The surface that this binder covered was a stretch of β-sheet, edged on one side by a loop with a proline and a glycine, and on the other by a loop rich in histidine and arginine. It belonged to a bacterial MaoC family dehydratase.

Target sequence: MEGDGGGAAVGETYRRYWEDFHPGETLSYGEKRVTREEIVEFAREFDPQPFHLDDAAGAATHFGGLVASGWQSCGFAMRMLVDHVLRDSTSMGSPGVKSLRWLKPVRPGDTLHMHQTTLSTARHPHRRDIGFVNSRFEMLNQHDAVVLRMESGGMFLLRHPEAP

Starting binder, 76 residues: GATKQELIDFVKLMLNLLPDDFDDVVAEQAGKDPETAQRGYDTVAEHMPDRDFAGFDYSLLTDDQLRDLVFVFPDF

Backbone model:
């Protein structure tokens, strides 16, 4: 992955610029093992619904057991994205999330990974140093089933803002 | 100045990223320049009445129509 490559050259270059994203390309990255303890800890702080705190409470619902908060699942995806793509990139933030779907429960013992597909790119028409990348993010479990799907845009600096 | 293809790429990306927000972003930008915002709105109403932003052929728009639509989307 280009985001994982290289040490700083003289002059502190970033490792990923707008030009490094190619429509149609899929990146695969990450490995996150989900623990019971972190599910309960997140839920206590941010989403203390019974089926995120207790196995028996979860079993009484259609979930059939303890499940992670959907918001925690976003955190798992975001951390893998940061660690593998955005760290040391020229990321400047995002105009938003077009869509977010929680497609399957995330449970203790799951191992999660990411597929990121670049859907489209565009330069900013006025800021010659900025471009947009729209991507589909999919988080998959150990069975290669998609548990979370998100479409979102991001902003990055251009390596060569002077080029046509 | 931006090339026509750069204008197309940006307008297409933004309309597909923020399709349900179009009316709101037009209304916000009308506070700054109501005539340009109205032209951007009218361009979408005329050429994309079903708001199939993914299926539309943006090469059918003029440079001026594309620039009006660029104005409609907020600076980030």
């Amino acid at each position: 992955m280009e985001g994982d490559g290289g040490g700083a050259a003289v002059g502190e270059t970033y490792r990923r610029y707008w030009e490094d994203f190619h429509p149609g390309e899929t990146l695969s990255y990450g490995e996150k093992r989900v623990t019971r303890e972190e599910i309960v800890e997140f839920a206590r702080e941010f989403d203390p619904q019974p089926f995120h705190l207790d196995d028996a409470a979860g079993a009484a619902t259609h979930f059939g057991g303890l499940v992670a908060s959907g918001w925690q699942s976003c955190g798992f995806a975001m951390r893998m994205l940061v660690d593998h793509v955005l760290r040391d990139s020229t990321s400047m933030g995002s105009p938003g999330v077009k869509s977010l779907r929680w497609l399957k429960p995330v449970r203790p013992g799951d191992t999660l990974h990411m597929h990121q597909t670049t859907l489209s790119t565009a330069r900013h028409p006025h800021r010659r140093d900025i471009g947009f990348v729209n991507s589909r993010f999919e988080m998959l479990n150990q069975h290669d089933a998609v548990v979370l799907r998100m479409e979102s845009g991001g902003m990055f600096l251009l390596r060569h803002p002077e080029a046509p | 100045g931006a090339t026509k293809q750069e204008l197309i790429d940006f307008v297409k990306l933004m309309l597909n990223l923020l399709p349900d927000d179009f009316d709101d972003v037009v209304a916000e930008q009308a506070g700054k320049d109501p005539e340009t915002a109205q032209r951007g709105y009218d361009t979408v109403a005329e050429h994309m009445p079903d708001r199939d932003f993914a299926g539309f052929d943006y090469s059918l728009l003029t440079d001026d129509q594309l620039r009006d639509l660029v104005f409609v989307f907020p600076d980030f």

All structures and outcomes here came from computation, and none from experiment.

The binder began with its first helix lying across the sheet. Its F10 and L13 met the target's F132, and its L17 sat on the target's P95, S152 and G153. Its fourth helix and tail reached the target's loops. Every change was made in the binder, and each design was compared with the best one so far, which we will call the reference.

## Design 1

Once A2->Q, D9->A, L13->K and F76->L were introduced, the predicted interaction weakened sharply. The model could no longer place the binder with confidence, so we had only the old contacts to go on. L13 had rested on the target's T121, A122, F132 and N134, and a charged lysine plausibly suited that spot poorly, although the other changes also hit contact residues.

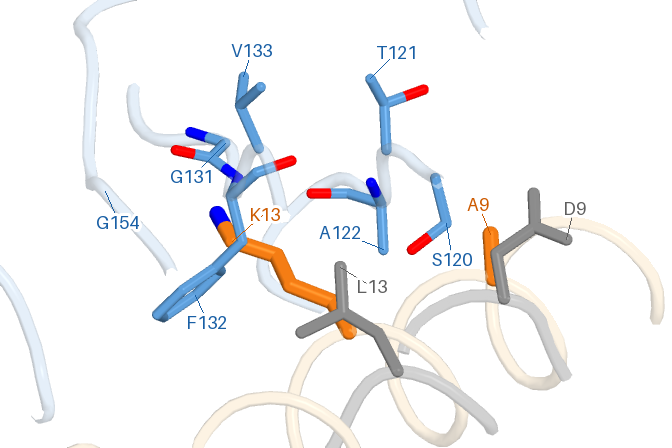
L13->K and D9->A, laid onto the earlier pose near target S120, T121, A122 and F132, with old side chains gray, new ones orange and target residues blue. Each close-up shows one of several predicted models, with close polar atoms joined by dashes; only those that persist from model to model count as bonds in the text.

## Design 2

According to the structural model, A2->Q, E6->A, L17->V and V70->I greatly decreased binding. Again there was no reliable pose. Alanine could not keep E6's salt bridges to the target's R123 and R128, and valine had less reach than L17 toward the target's P95. Either might have mattered.

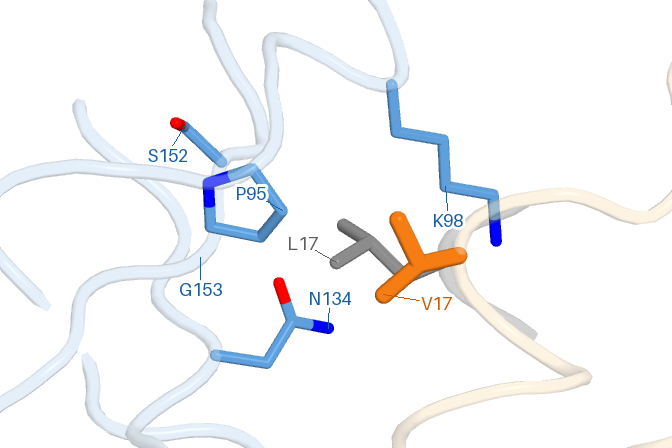
L17->V, laid onto the earlier pose near target P95, S152 and G153.

## Design 3

Owing to R67->E, the modelled complex strengthened. The arginine, in the fourth helix, had made no lasting contact, whereas the glutamate formed a hydrogen bond with the target's H126. An acid probably also suited this arginine-rich loop better than another positive charge. The gain came even though binder E6 let go of target R123 and binder V70 left target H126. This became the reference.

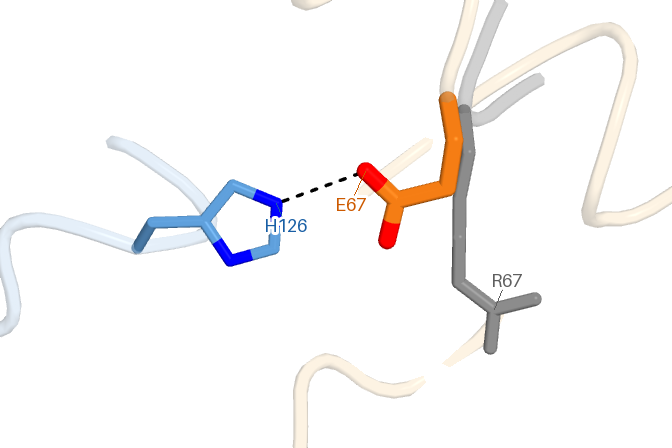
R67->E beside target H126.

## Design 4

Next we had D21->A, M48->I and P74->E, which appeared to enhance binding in the model. Positions 21 and 48 stayed off the interface. In the tail, the proline had been out of contact, and the glutamate just brushed the target's H124 and R127. Binder L18 also settled onto target P95. More negative charge near the basic loop may have helped, but no change was tested alone. All three were carried forward.

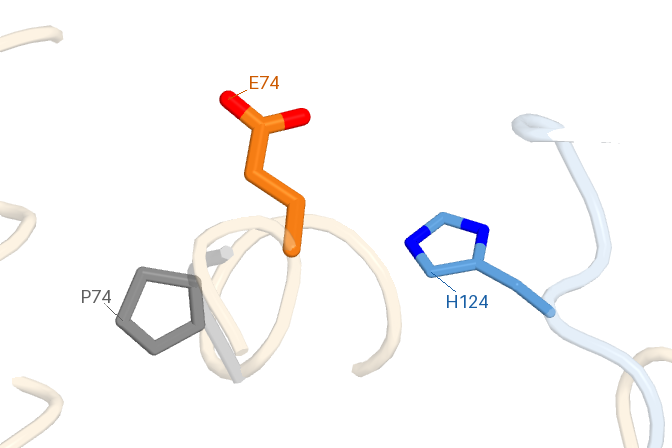
P74->E near target H124.

## Design 5

What K4->R, V25->L, G40->A and Y41->K did, basically, was boost predicted binding. None of these positions, spread over the first three helices, held a contact before or after, though binder E6 regained its salt bridge to target R123. An indirect effect was conceivable, since alanine favors a helix more than glycine does, but the contacts did not reveal which change mattered. This was the new reference.

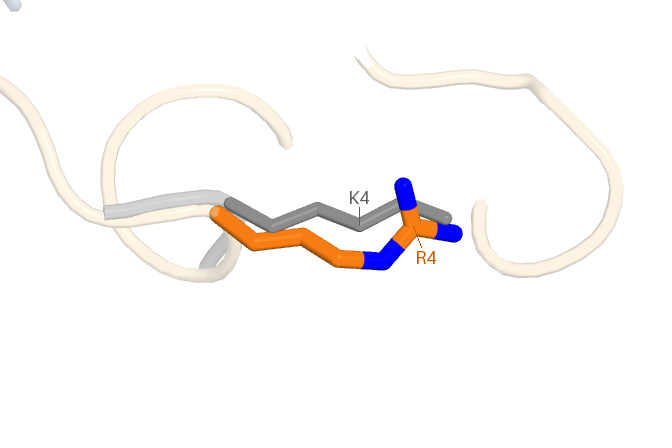
K4->R, with no target residue close enough to be drawn.

## Design 6

Seemingly, the K12->R variant's predicted affinity was lower than the reference's. Neither side chain at this first-helix position engaged the target, but contacts shifted elsewhere. The hydrogen bonds from binder E67 to target H126 and from binder F76 to target R127 disappeared, as did binder F10's packing on target H124. Binder N16 and E74 gained bonds to target K98 and H126, apparently without compensating. Why so mild a swap did this was unclear.

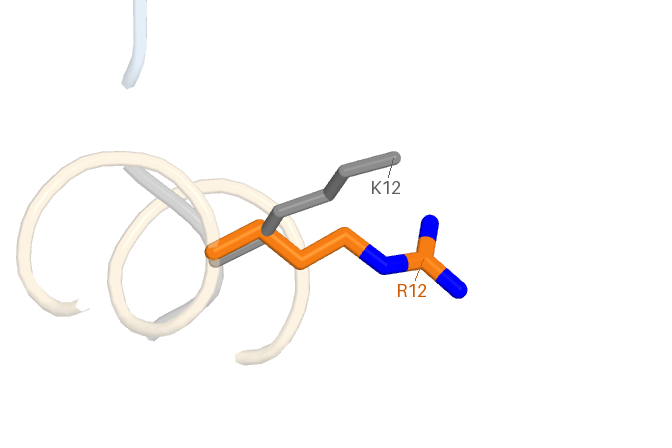
K12->R, with no target residue within drawing range.

## Design 7

With F76->L in place, the computed interaction persisted essentially unaltered. The binder's last residue lost the target's F132, but kept its packing on P95 and its backbone hydrogen bond to R127. Meanwhile, binder E74 picked up target H126. The aromatic ring thus seemed dispensable when another hydrophobic side chain took over. The reference kept its phenylalanine.

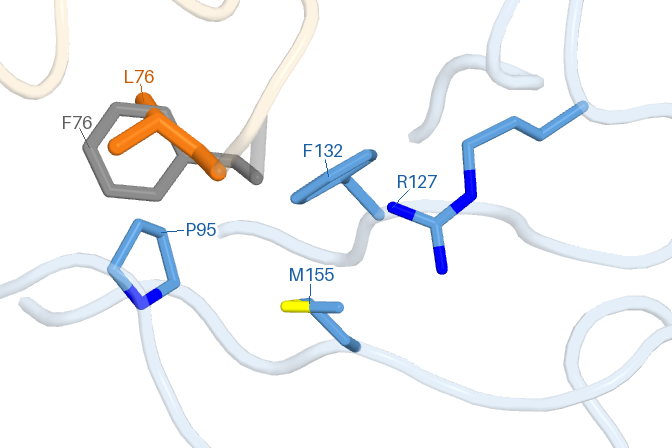
F76->L among target P95, R127, F132 and M155.

## Design 8

In the model, L13->H decreased binding severely. The histidine still touched the target's S120, T121, A122, F132 and N134, and it even added V133 and a hydrogen bond to S120. However, binder D9 came off target A122, and binder F76 lost its bond to target R127. The likely lesson was that a flat, polar ring fitted this site much less well than leucine, however many neighbors it touched.

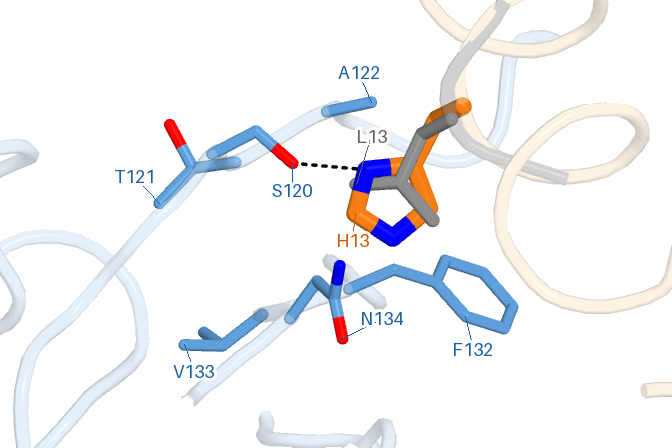
L13->H against target S120, T121, A122, F132, V133 and N134.

## Design 9

As a result of F10->M, N16->R, E67->D and F76->L, the predicted complex weakened greatly. Methionine kept F10's partners on the target, H124, P125 and F132, and aspartate still bonded to H126. But R16 put a positive charge next to the target's K98, L76 held only target P95, and binder E6 lost its bridge to target R123. Since F76->L alone had been tolerated, repulsion at 16 and the missing ring at 10 were reasonable suspects.

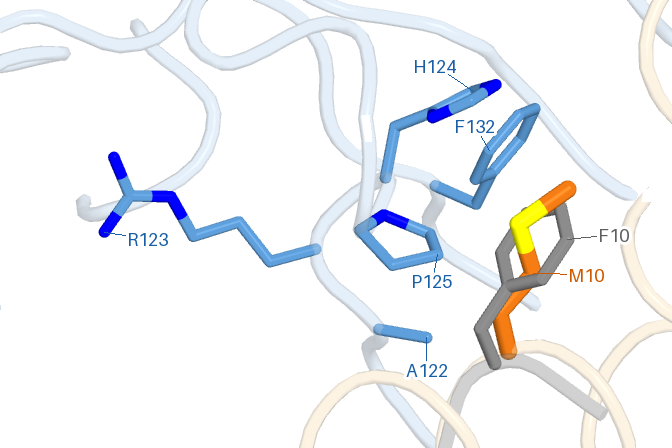
F10->M beside target H124, P125 and F132.

## Design 10

The change modelled here was T36->Q, and it appeared to leave binding unaffected. One neutral polar residue replaced another in the third helix, and neither engaged the target. The reference stayed as it was.

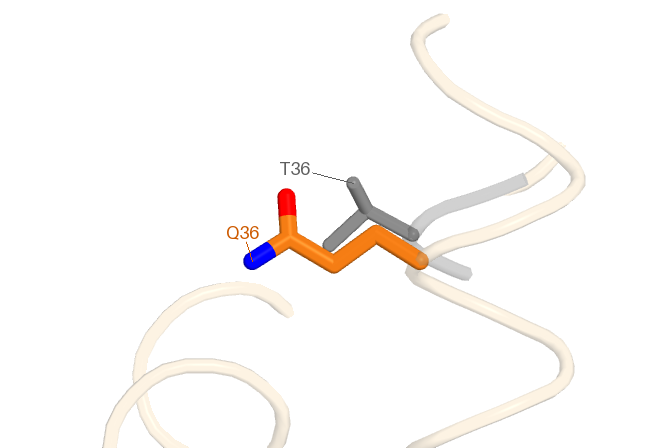
T36->Q, with no target residue near enough to show.

## Design 11

What E6->Q, L7->Q, N16->I and E67->D did was reduce predicted binding. Uncharged Q6 gave up the salt bridges to the target's R123 and R128, Q7 only grazed P125 where leucine had packed, and I16 lost the backbone hydrogen bond to K98. The shorter D67 no longer held the target's H126. Binder V70 and E74 moved onto that histidine, but this apparently did not offset the losses.

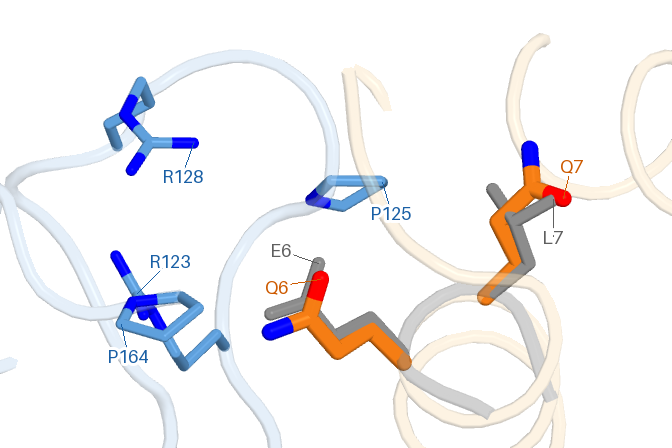
E6->Q and L7->Q near target R123, P125 and R128.

## Design 12

The variant with E46->R, S59->T and D64->E had about the same computed affinity as the reference. These positions, in the third helix, the fourth helix and the loop between them, made no stable target contact in either form. That was presumably why even a charge reversal passed unnoticed. None was kept.

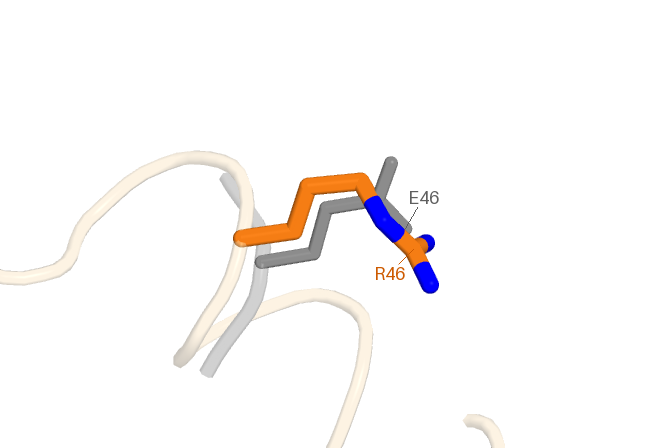
E46->R, with no target residue close enough to appear.

## Design 13

Once E6->Q, L7->I, L17->Y and V70->I went in, the modelled interaction weakened. Tyrosine kept L17's partners and added hydrogen bonds to the target's S94 and to the backbone of G96 and G153, while I70 reached target H126. Against that, Q6 again lacked the salt bridges, I7 made only glancing contact with target P125, and binder D9 left target A122. The echo of design 11 pointed to positions 6 and 7, leaving the tyrosine's own effect unknown.

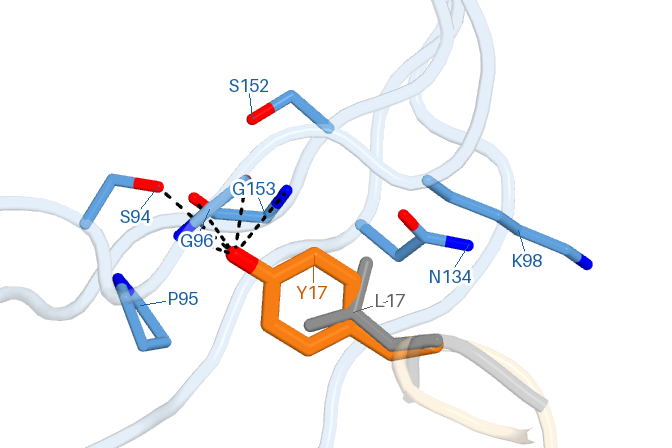
L17->Y among target S94, P95, G96, S152 and G153.

## Design 14

According to the model, A27->E left binding much as before. This second-helix position stayed clear of the target, so the new acid, unlike the one at 67, had no partner. It was not retained.

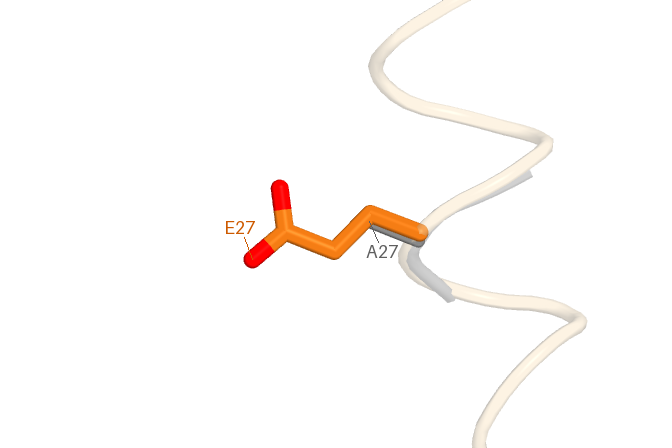
A27->E, with no target residue in drawing range.

## Design 15

Owing to F10->W, L13->A, L18->F and E67->D, the computed complex became far weaker. The larger rings reached further, W10 to the target's R123 and M155, and F18 to its G96. But alanine kept only target F132 from L13's broad footprint, and D67 again missed target H126. A gap where the leucine had been was a plausible cause, though the added bulk could also have disturbed the fit.

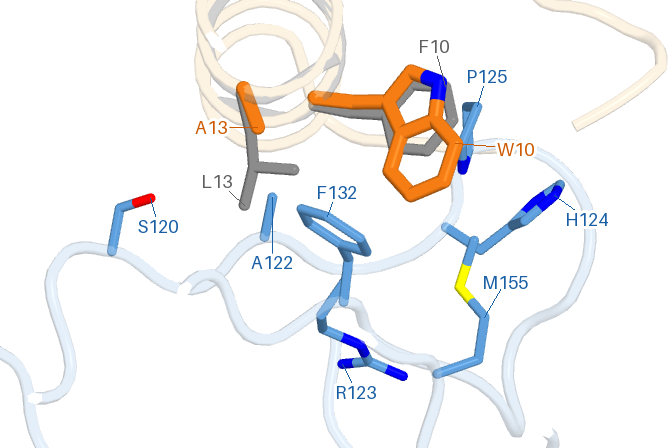
F10->W and L13->A near target A122, R123, P125, F132 and M155.

## Design 16

Here the model received F10->L, L13->I, N16->Q and E74->D, and they appeared to impair binding badly. The first three kept the same target partners. D74 lost the backbone hydrogen bond to target H124, and binder E6 lost its bridge to target R123. These contacts hardly explained so large a drop. Shape may have mattered, because isoleucine branches closer to the backbone than leucine, and leucine lacks phenylalanine's flat face.

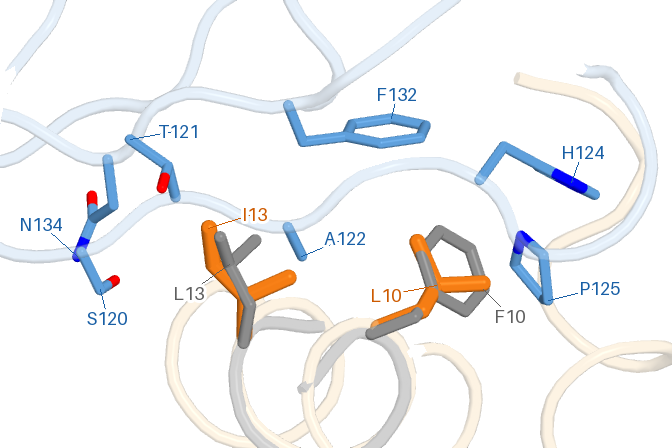
L13->I and F10->L against target A122, H124, P125, F132 and N134.

## Design 17

What L18->V, V70->L, E74->Q and F76->R did, in short, was cut predicted binding steeply. V18 and L70 kept their packing on the target's P95 and P125, respectively, but the tail largely let go. Q74 lost target H124, and R76 lost target P95 and R127, only skimming F132. Binder E6 and D9 also lost their holds on target R123 and A122. Removing an acid and adding an arginine beside a basic loop was probably unfavorable, as was giving up the hydrophobic side chain at 76.

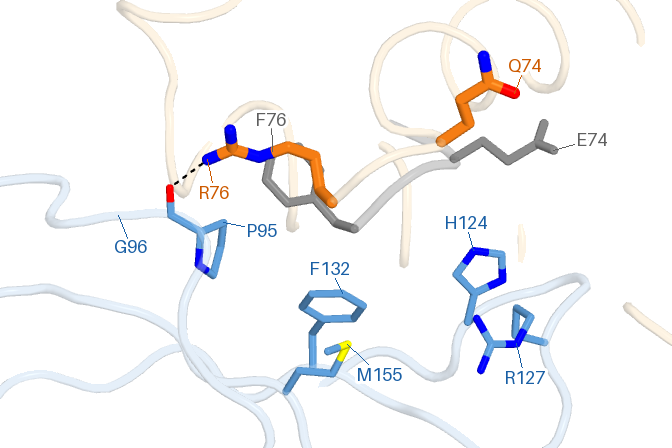
F76->R and E74->Q near target P95, H124, R127 and F132.

## Design 18

Seemingly, the R51->G variant's predicted affinity matched the reference's. Neither residue at this loop position engaged the target, and the change was not adopted.

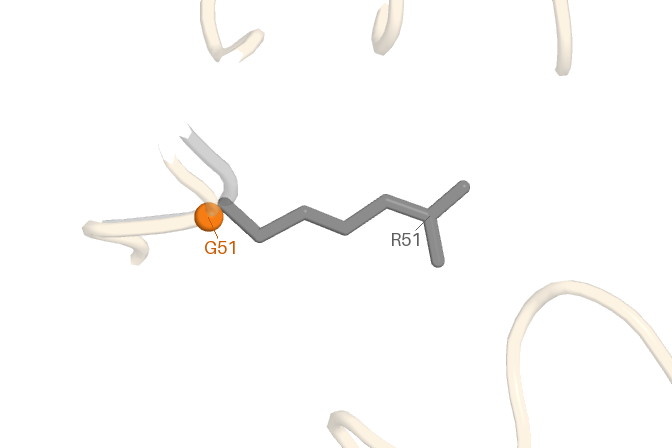
R51->G, with no target residue close enough to be shown.

## What the predictions favored

The best design overall was design 5. It carried K4->R, D21->A, V25->L, G40->A, Y41->K, M48->I, R67->E and P74->E, had a confidently modelled interface, and was predicted to bind far better than the starting binder.

Final binder: GATRQELIDFVKLMLNLLPDAFDDLVAEQAGKDPETAQRAKDTVAEHIPDRDFAGFDYSLLTDDQLEDLVFVFEDF

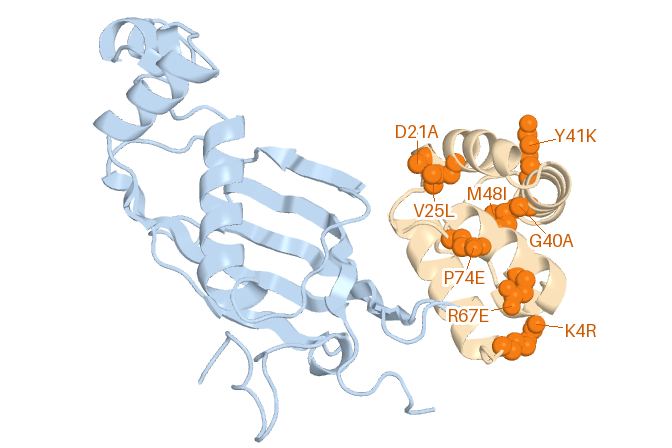
The whole final complex, with the target pale blue, the binder pale orange and the side chains that differ from the start as orange spheres.

The predictions favored a hydrophobic face on the binder's first helix, with L7, F10, L13, M14, L17 and L18 covering the target's P125, F132 and P95. The clearest preference was for leucine at 13, where histidine alone was very costly and every other replacement appeared in a much poorer design. Phenylalanine at 10 also looked worth keeping, although it was only changed alongside other positions. At 76, either phenylalanine or leucine served against the target's P95.

Around that core, the predictions favored glutamates facing the target's basic loop: E6 for R123 and R128, E67 for H126, and E74 near H124. Of these, only E67 was shown to help by itself. Neutral N16 was a reasonable neighbor for the target's K98.

The things to avoid appeared to be positive charge beside that lysine or the basic loop, neutralizing or shortening the glutamates, and trading well-fitted hydrophobic packing for extra polar contacts. Positions away from the interface were often tolerant, but as K12->R showed, even they could shift predicted binding.